Q: The target is 8-oxo-dGTP diphosphatase from Gammaproteobacteria.

Target sequence: MAVHVAVGVILDQDRNILLARRAPQSHQGGLWEFPGGKVEAGESLELALRRELREELGITIGRTSALLEITHDYGDKAVLLDVHMVWDFTGEAQGLEGQPLAWVAAEELTRYQFPAANVPIVDAVMKLFKG

Starting minibinder: QEEEEEEEFLESILESFLKFFVKHYKEGEEEARASFILYGPDGSVRMRLTNMSPRDARRLLRELRRR

The two are predicted to dock like this:
């Protein structure tokens, strides 16, 4: 059974994107990532995002739409990466787990280091706002 | 010119996905499979690749880099 991961590309009013930095002691610590987490059994993608982002950031998401879906099976693991744009939210984002946050303009995303799995997301976001 | 920009956009994203996939397959794991779906802002599907093997991915990656 594939691990279903919900990923949110969160925009503020200026169209900056929210990134969170991985904990130094975790796998790939020190790299930046888009907030999100595992979708639980019986949980929709939207509910998972709402739950995860409330817990991690203290925000309540509003309108979302699908951006990118990647599945891959390598080794003894199967992953479904389910990426949605989060077009608005209420509340003020805070790293409630102690993680550093950054609001980054799309054209500045290349200045940040991401896990390889997230690079297609970065590319999609950068191109979405190119014009 | 918009068609060229769209093509470059799609190819850039596709290349990133392919690079990720070919780096993460195990040696000799040719039964590994990957799928990729990209959506536009209106909810339309802009690109869909299904049941890609590592061999398919390496071939397509070489094709993209040749251009």
């Amino acid at each position: 059974m594939a691990v279903h991961v919900a990923v949110g590309v969160i925009l503020d009013q200026d169209r900056n994107i929210l990134l969170a930095r991985r904990a130094p002691q975790s796998h790939q610590g020190g790299l930046w990532e888009f907030p999100g987490g595992k979708v639980e059994a019986g949980e929709s993608l939207e509910l998972a995002l709402r739950r995860e982002l409330r817990e991690e950031l203290g925000i309540t998401i509003g309108r979302t739409s699908a951006l990118l879906e990647i599945t891959h099976d390598y080794g003894d693991k199967a992953v479904l990466l389910d990426v949605h744009m989060v077009w608005d939210f209420t509340g003020e984002a805070q790293g409630l787990e102690g993680q550093p946050l950054a609001w980054v303009a799309a054209e500045e995303l290349t200045r940040y280091q991401f896990p390889a799995a997230n690079v297609p997301i970065v590319d999609a976001v950068m191109k979405l706002f190119k014009g | 010119q918009e068609e060229e920009e769209e093509e470059e956009f799609l190819e850039s994203i596709l290349e990133s996905f392919l690079k990720f996939f070919v780096k993460h397959y195990k040696e000799g794991e040719e039964e590994a499979r990957a799928s990729f779906i990209l959506y536009g802002p209106d909810g339309s599907v802009r690109m869909r690749l299904t049941n890609m093997s590592p061999r398919d991915a390496r071939r397509l990656l070489r094709e993209l880099r040749r251009r």

A: Every structure and effect on binding here comes from computation rather than experiment.

Q: In the first trial, what do the binder changes E31V, A32I and R33P do to affinity?

A: They are predicted to reduce it. On the binder's strand, P33 keeps arginine's backbone hydrogen bond to target D73 and adds packing there. Neither new loop residue makes steady contact, and binder F36 loses target L68. The starting design stays.

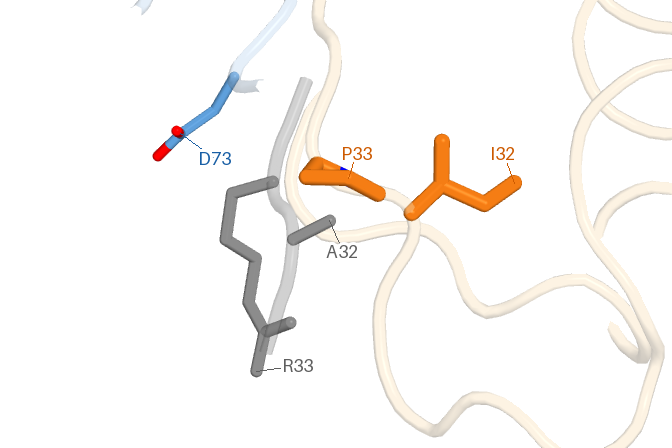
R33P and A32I near target D73, with old side chains gray, new ones orange and target residues blue. Each close-up shows one of several predicted models, with close polar atoms joined by dashes; the discussion ignores those that don't recur across predictions.

Q: Summarise the consequence of F17I, Y25H and R33M.

A: Reduced predicted binding. On the binder's helix, position 17 trades target I70 for P120. Loop residue H25 leans on target Y74, and M33 keeps the backbone bond. Binder A34 and F36 lose target H72 and L68 respectively, suggesting a looser strand.

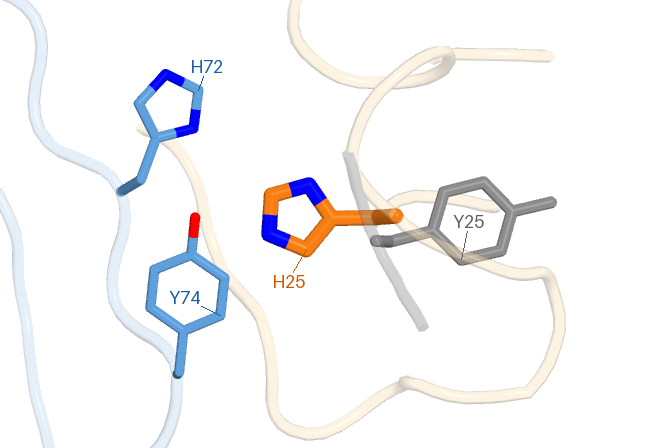
Y25H with target H72 and Y74.

Q: Do R33K, S35T and L38S favour binding or disfavour it?

A: They strongly disfavour it in the prediction. The original strand residues bonded to target D73 and T71 and rested against L67 and L68. The variant cannot be placed reliably, so blaming the loss of leucine's hydrophobic surface is only a guess.

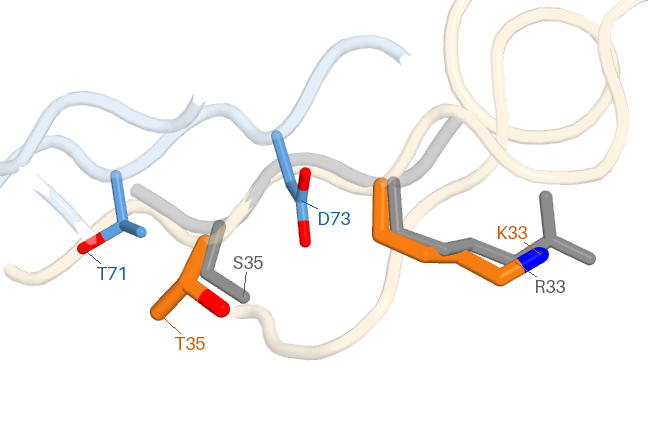
S35T and R33K with target T71 and D73.

Q: What do F9Y and R33P do to affinity?

A: Predicted affinity falls. Helix residue Y9 lies against target K127 as phenylalanine did, and P33 again adds packing on target D73. The contacts don't explain the decline.

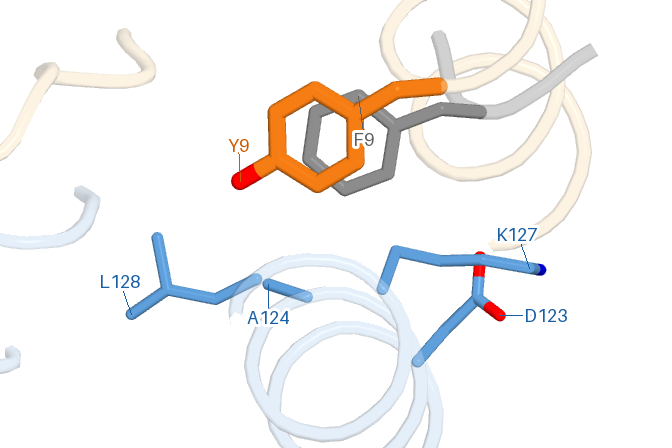
F9Y with target D123, A124, K127 and L128.

Q: Summarise the effect of K26T, A34Q and S35T.

A: Weaker modelled binding. Q34 adds a hydrogen bond to its packing on target H72, while T35 keeps the backbone pairing with target T71 but loses serine's additional bond. Loop position 26 has no steady contact either way.

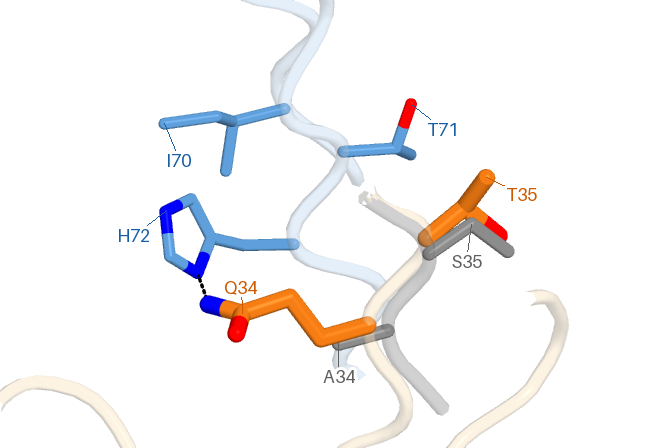
S35T and A34Q with target I70, T71 and H72.

Q: Do F21M, H24T and F36L favour binding?

A: They are predicted to, making this the best design so far. L36 keeps target L68 but gives up I70, as does binder F17. On the helix, M21 stays clear and T24 grazes target A116. Binder R33 gains another bond to target D73, so smaller side chains may let the strand settle.

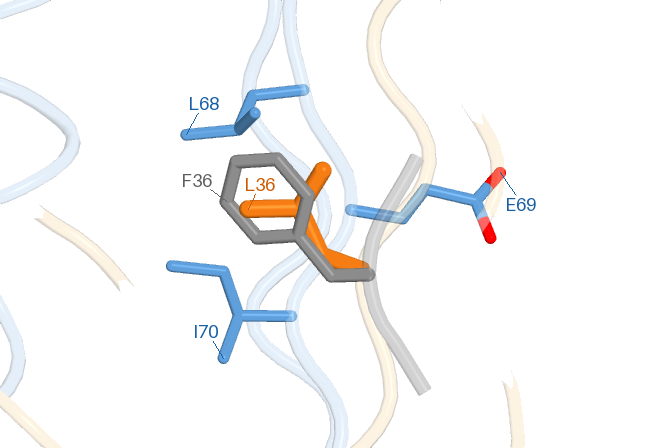
F36L with target L68, E69 and I70.

Q: On that new background, what do E30P and E31V do to affinity?

A: They lower it in the model. P30 now brushes target Y74, and V31 swaps a faint touch on target D73 for packing against H72 and Y74. Binder A32 gains a backbone bond to target D73, but Y25 and R33 each lose a bond there, perhaps a poor exchange.

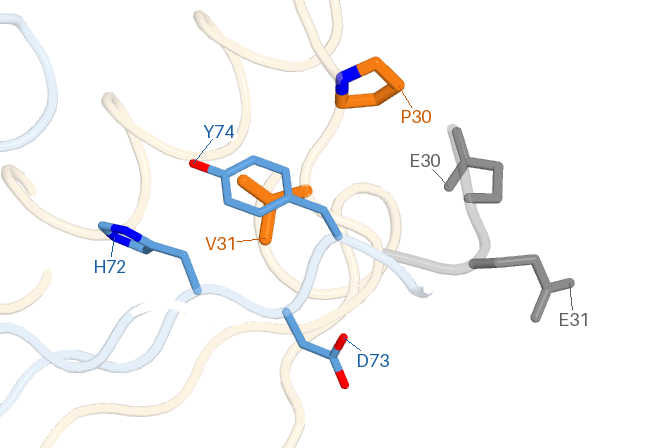
E31V and E30P with target H72, D73 and Y74, the old binder laid onto the new pose.

Q: Summarise the consequence of I13T and L36I.

A: Reduced predicted binding. Helix residue I13 packed against target D123 and A124, whereas the more polar threonine only skims A124, plausibly a poorer hydrophobic fit. Position 36 switches from target L68 to I70.

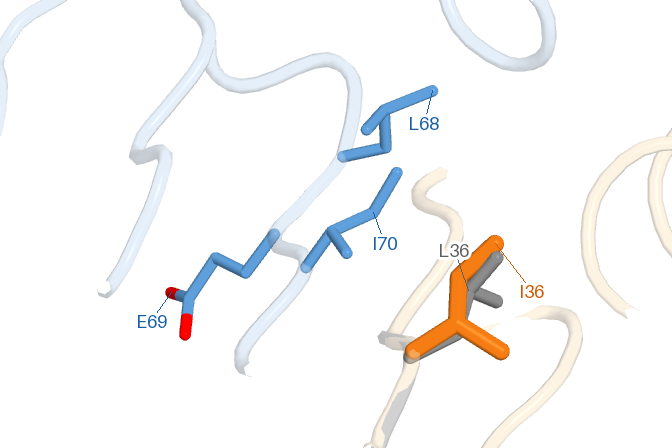
L36I with target L68, E69 and I70.

Q: Do Q1M, F9Y and I13V favour binding or disfavour it?

A: The prediction favours them, and all three carry forward. Y9 extends from target K127 to A124 and L128. V13 keeps target A124 and trades packing on D123 for a backbone-mediated hydrogen bond, while M1 stays clear. Tyrosine lacked that reach in the fourth trial, so the smaller valine may give it room.

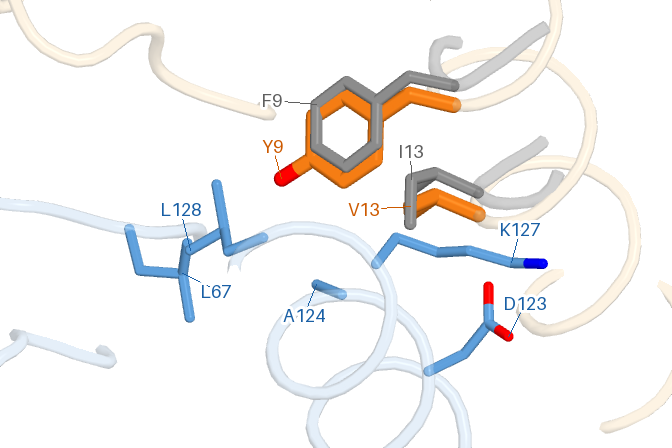
F9Y and I13V with target L67, D123, A124, K127 and L128.

Q: What do Y25H and A32I do to affinity?

A: They are expected to reduce it. Y25 packed on target D73 and hydrogen-bonded to its backbone; the shorter histidine merely brushes target Y74. I32 gains packing on that tyrosine, but binder V13 and R33 each lose a bond.

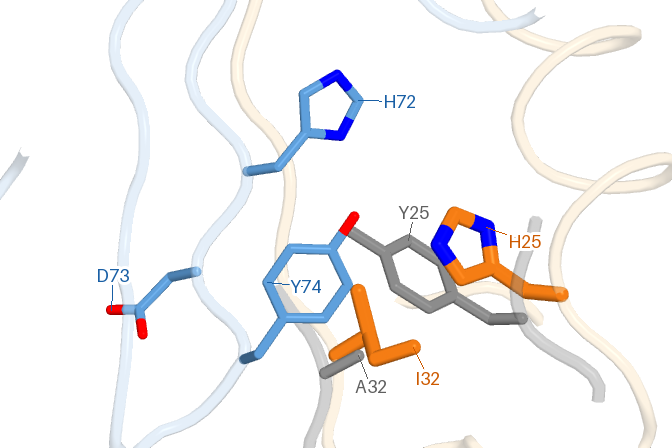
Y25H and A32I with target H72, D73 and Y74.

Q: Summarise the effect of E30P and L38V.

A: Enhanced predicted binding, so this becomes the best design so far. Position 30 makes no steady contact before or after. V38 only grazes target L67 and L68, where leucine packed on L68, while binder F17 gains target P120. Proline may stiffen the loop, or valine suit the strand; the trial cannot separate them.

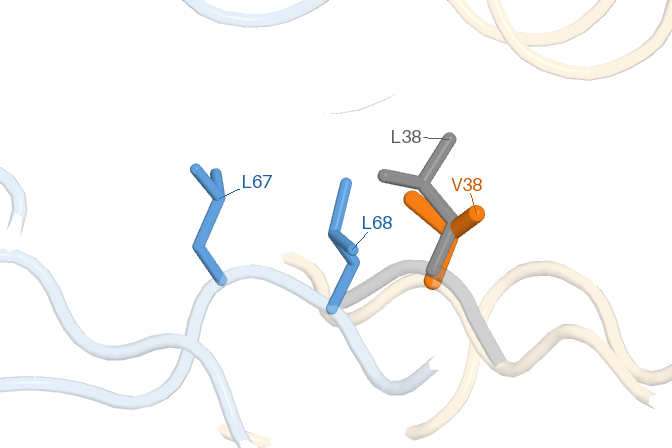
L38V with target L67 and L68.

Q: Do L36F, V38K and Y39L favour binding?

A: They are predicted to disfavour it strongly. F36 fills out against target L68 and I70, and K38 bonds to the backbone of target L67. At the strand's end, however, L39 loses tyrosine's packing on target L67 and L68 and its hydrogen bond to E69, which may outweigh those gains.

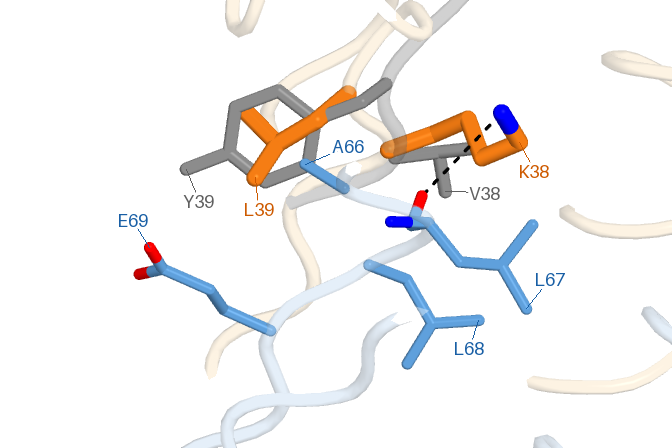
Y39L and V38K with target A66, L67, L68 and E69.

Q: What do S35N and V38F do to affinity?

A: Modelled affinity drops sharply. N35 preserves the backbone bond to target T71, and F38 presses on target L67 and L68 more than valine did. Binder S16 and F17 both lose target P120, so the added bulk may displace the helix.

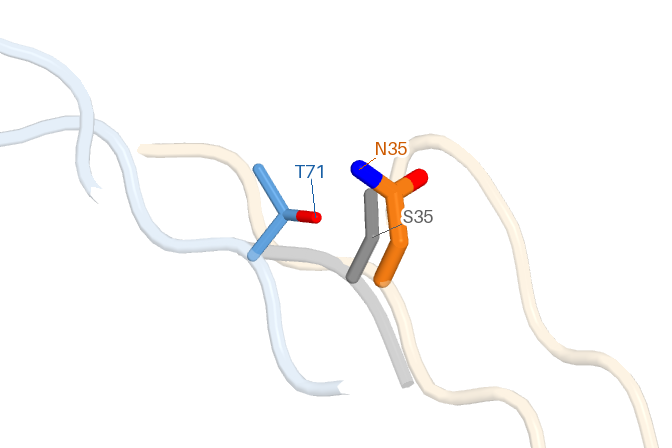
S35N with target T71.

Q: Summarise the consequence of A32I, R33E and Y39K.

A: Greatly reduced predicted binding. K39 forms a salt bridge with target E69 but gives up tyrosine's packing on L67 and L68. I32 reaches target Y74. E33 keeps just one of arginine's two bonds to target D73, and its negative charge may be unwelcome beside that acid.

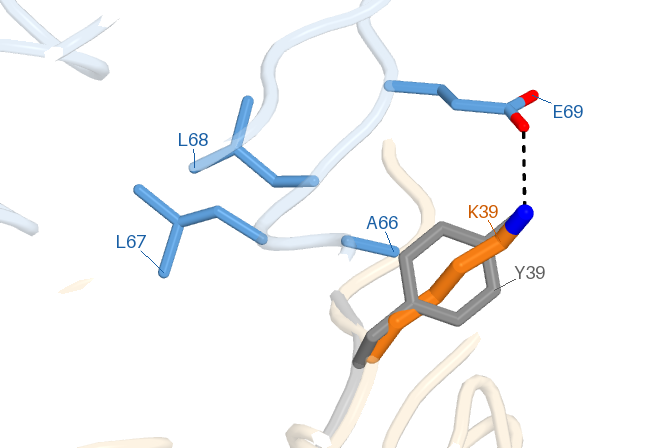
Y39K with target A66, L67, L68 and E69.

Q: Do Y25L, L36F and I37V favour binding or disfavour it?

A: They disfavour it heavily in the model. L25 moves to target Y74, lacking the hydroxyl to bond with D73. The shorter V37 keeps its backbone pairing with target E69 but stops packing there. F36 again adds contact with target L68 and I70, apparently without compensating.

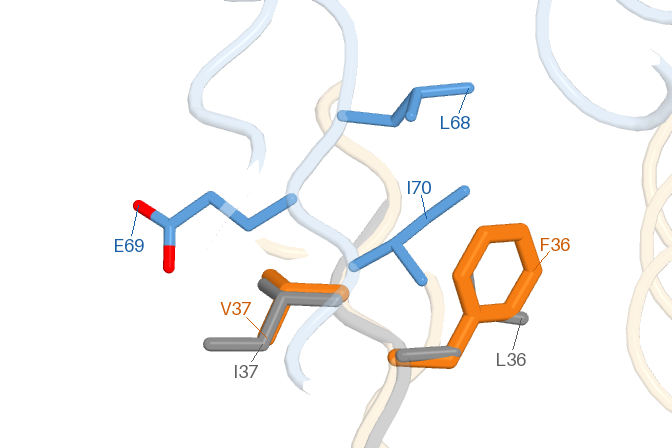
I37V and L36F with target L68, E69 and I70.

Q: What do S12Y, S16R and F20L do to affinity?

A: They lower predicted affinity. Along the helix, Y12 replaces serine's hydrogen bond to target D123 with packing, and R16 forms a salt bridge there but leaves P120. L20 touches only target P120, whereas phenylalanine spanned H72, A116 and A117, a gap that may need a ring.

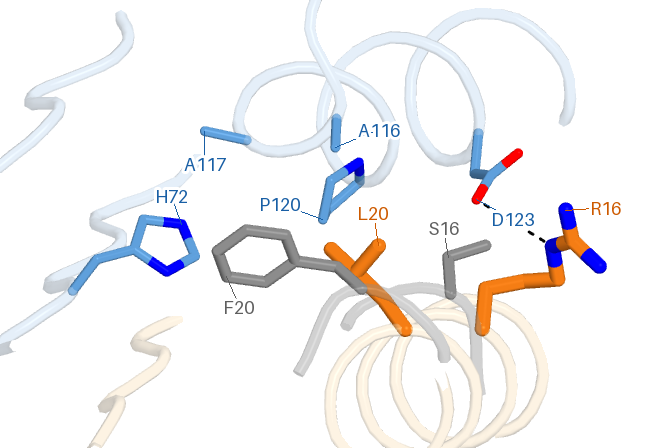
F20L and S16R with target H72, A116, A117, P120 and D123.

Q: Summarise the effect of Y9F and Y39S.

A: Weaker computed binding. F9 retains tyrosine's contacts with target A124, K127 and L128. S39 keeps the backbone pairing but packs only on target A66 and loses the bond to E69, making it the likelier cause.

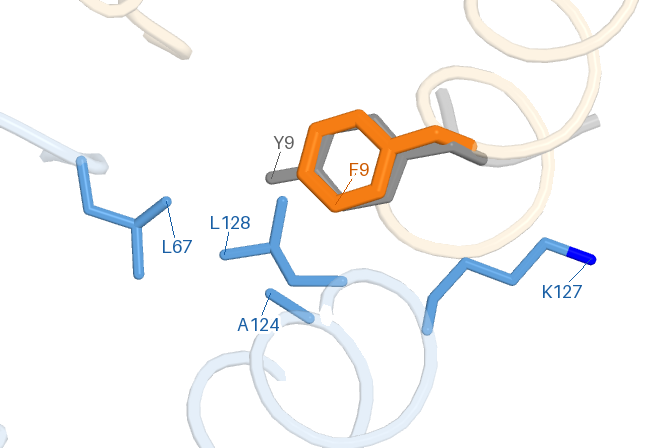
Y9F with target L67, A124, K127 and L128.

Q: Do Y9F, Y25D and E31Q favour binding?

A: They are predicted to disfavour it. F9 again preserves its packing, and Q31 skims target D73 as glutamate did. D25 loses tyrosine's hold on target D73 entirely, possibly because it is short and like-charged.

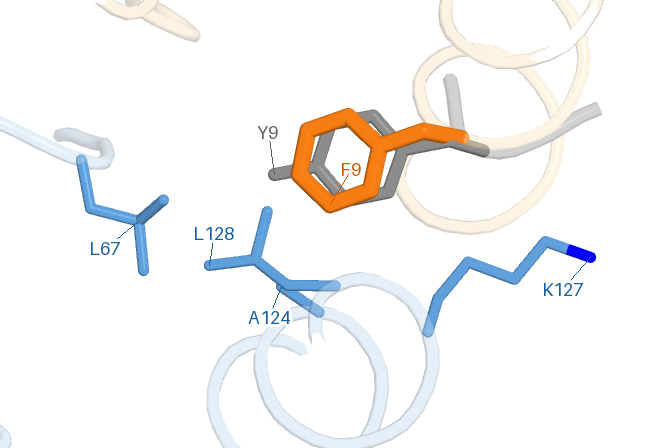
Y9F with target L67, A124, K127 and L128.

Q: Which design is best overall?

A: The eleventh trial's, carrying Q1M, F9Y, I13V, F21M, H24T, E30P, F36L and L38V. Its modelled interface is confident, and its predicted binding is far better than the starting design's.

Final sequence: MEEEEEEEYLESVLESFLKFMVKTYKEGEPEARASLIVYGPDGSVRMRLTNMSPRDARRLLRELRRR

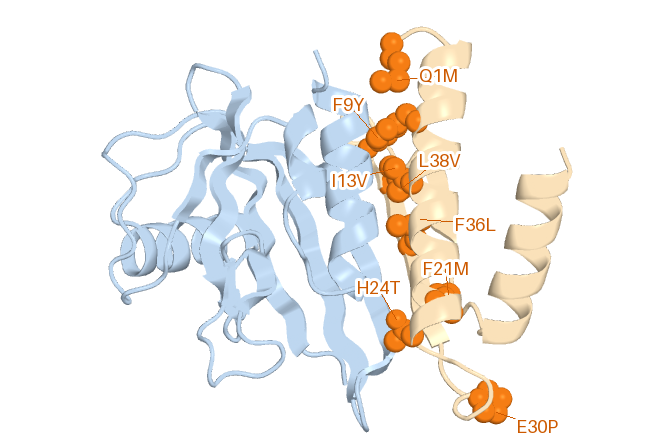
The final complex, with the target pale blue, the binder pale orange and side chains that differ from the start as orange spheres.

Q: What does this target want from a binder?

A: The predictions favour a strand that pairs through its backbone at binder positions 33, 35, 37 and 39 with target D73, T71, E69 and L67. They favour isoleucine at 37, alanine at 34 against target H72, and tyrosines that both pack and hydrogen-bond: binder Y39 across target A66 to E69, and binder Y25 at target D73.

On the binder's helix, they favour aromatic rings at 9, 17 and 20, meeting target K127, I70 and H72 and their surroundings. Between these sit a compact hydrophobic residue at 13 against target A124, and serines at 12 and 16 beside target D123.

They argue against replacing Y25 or Y39, shrinking F20, putting phenylalanine at 36 or 38, or trading packing for a salt bridge. Every trial combined changes, so these individual preferences remain inferences.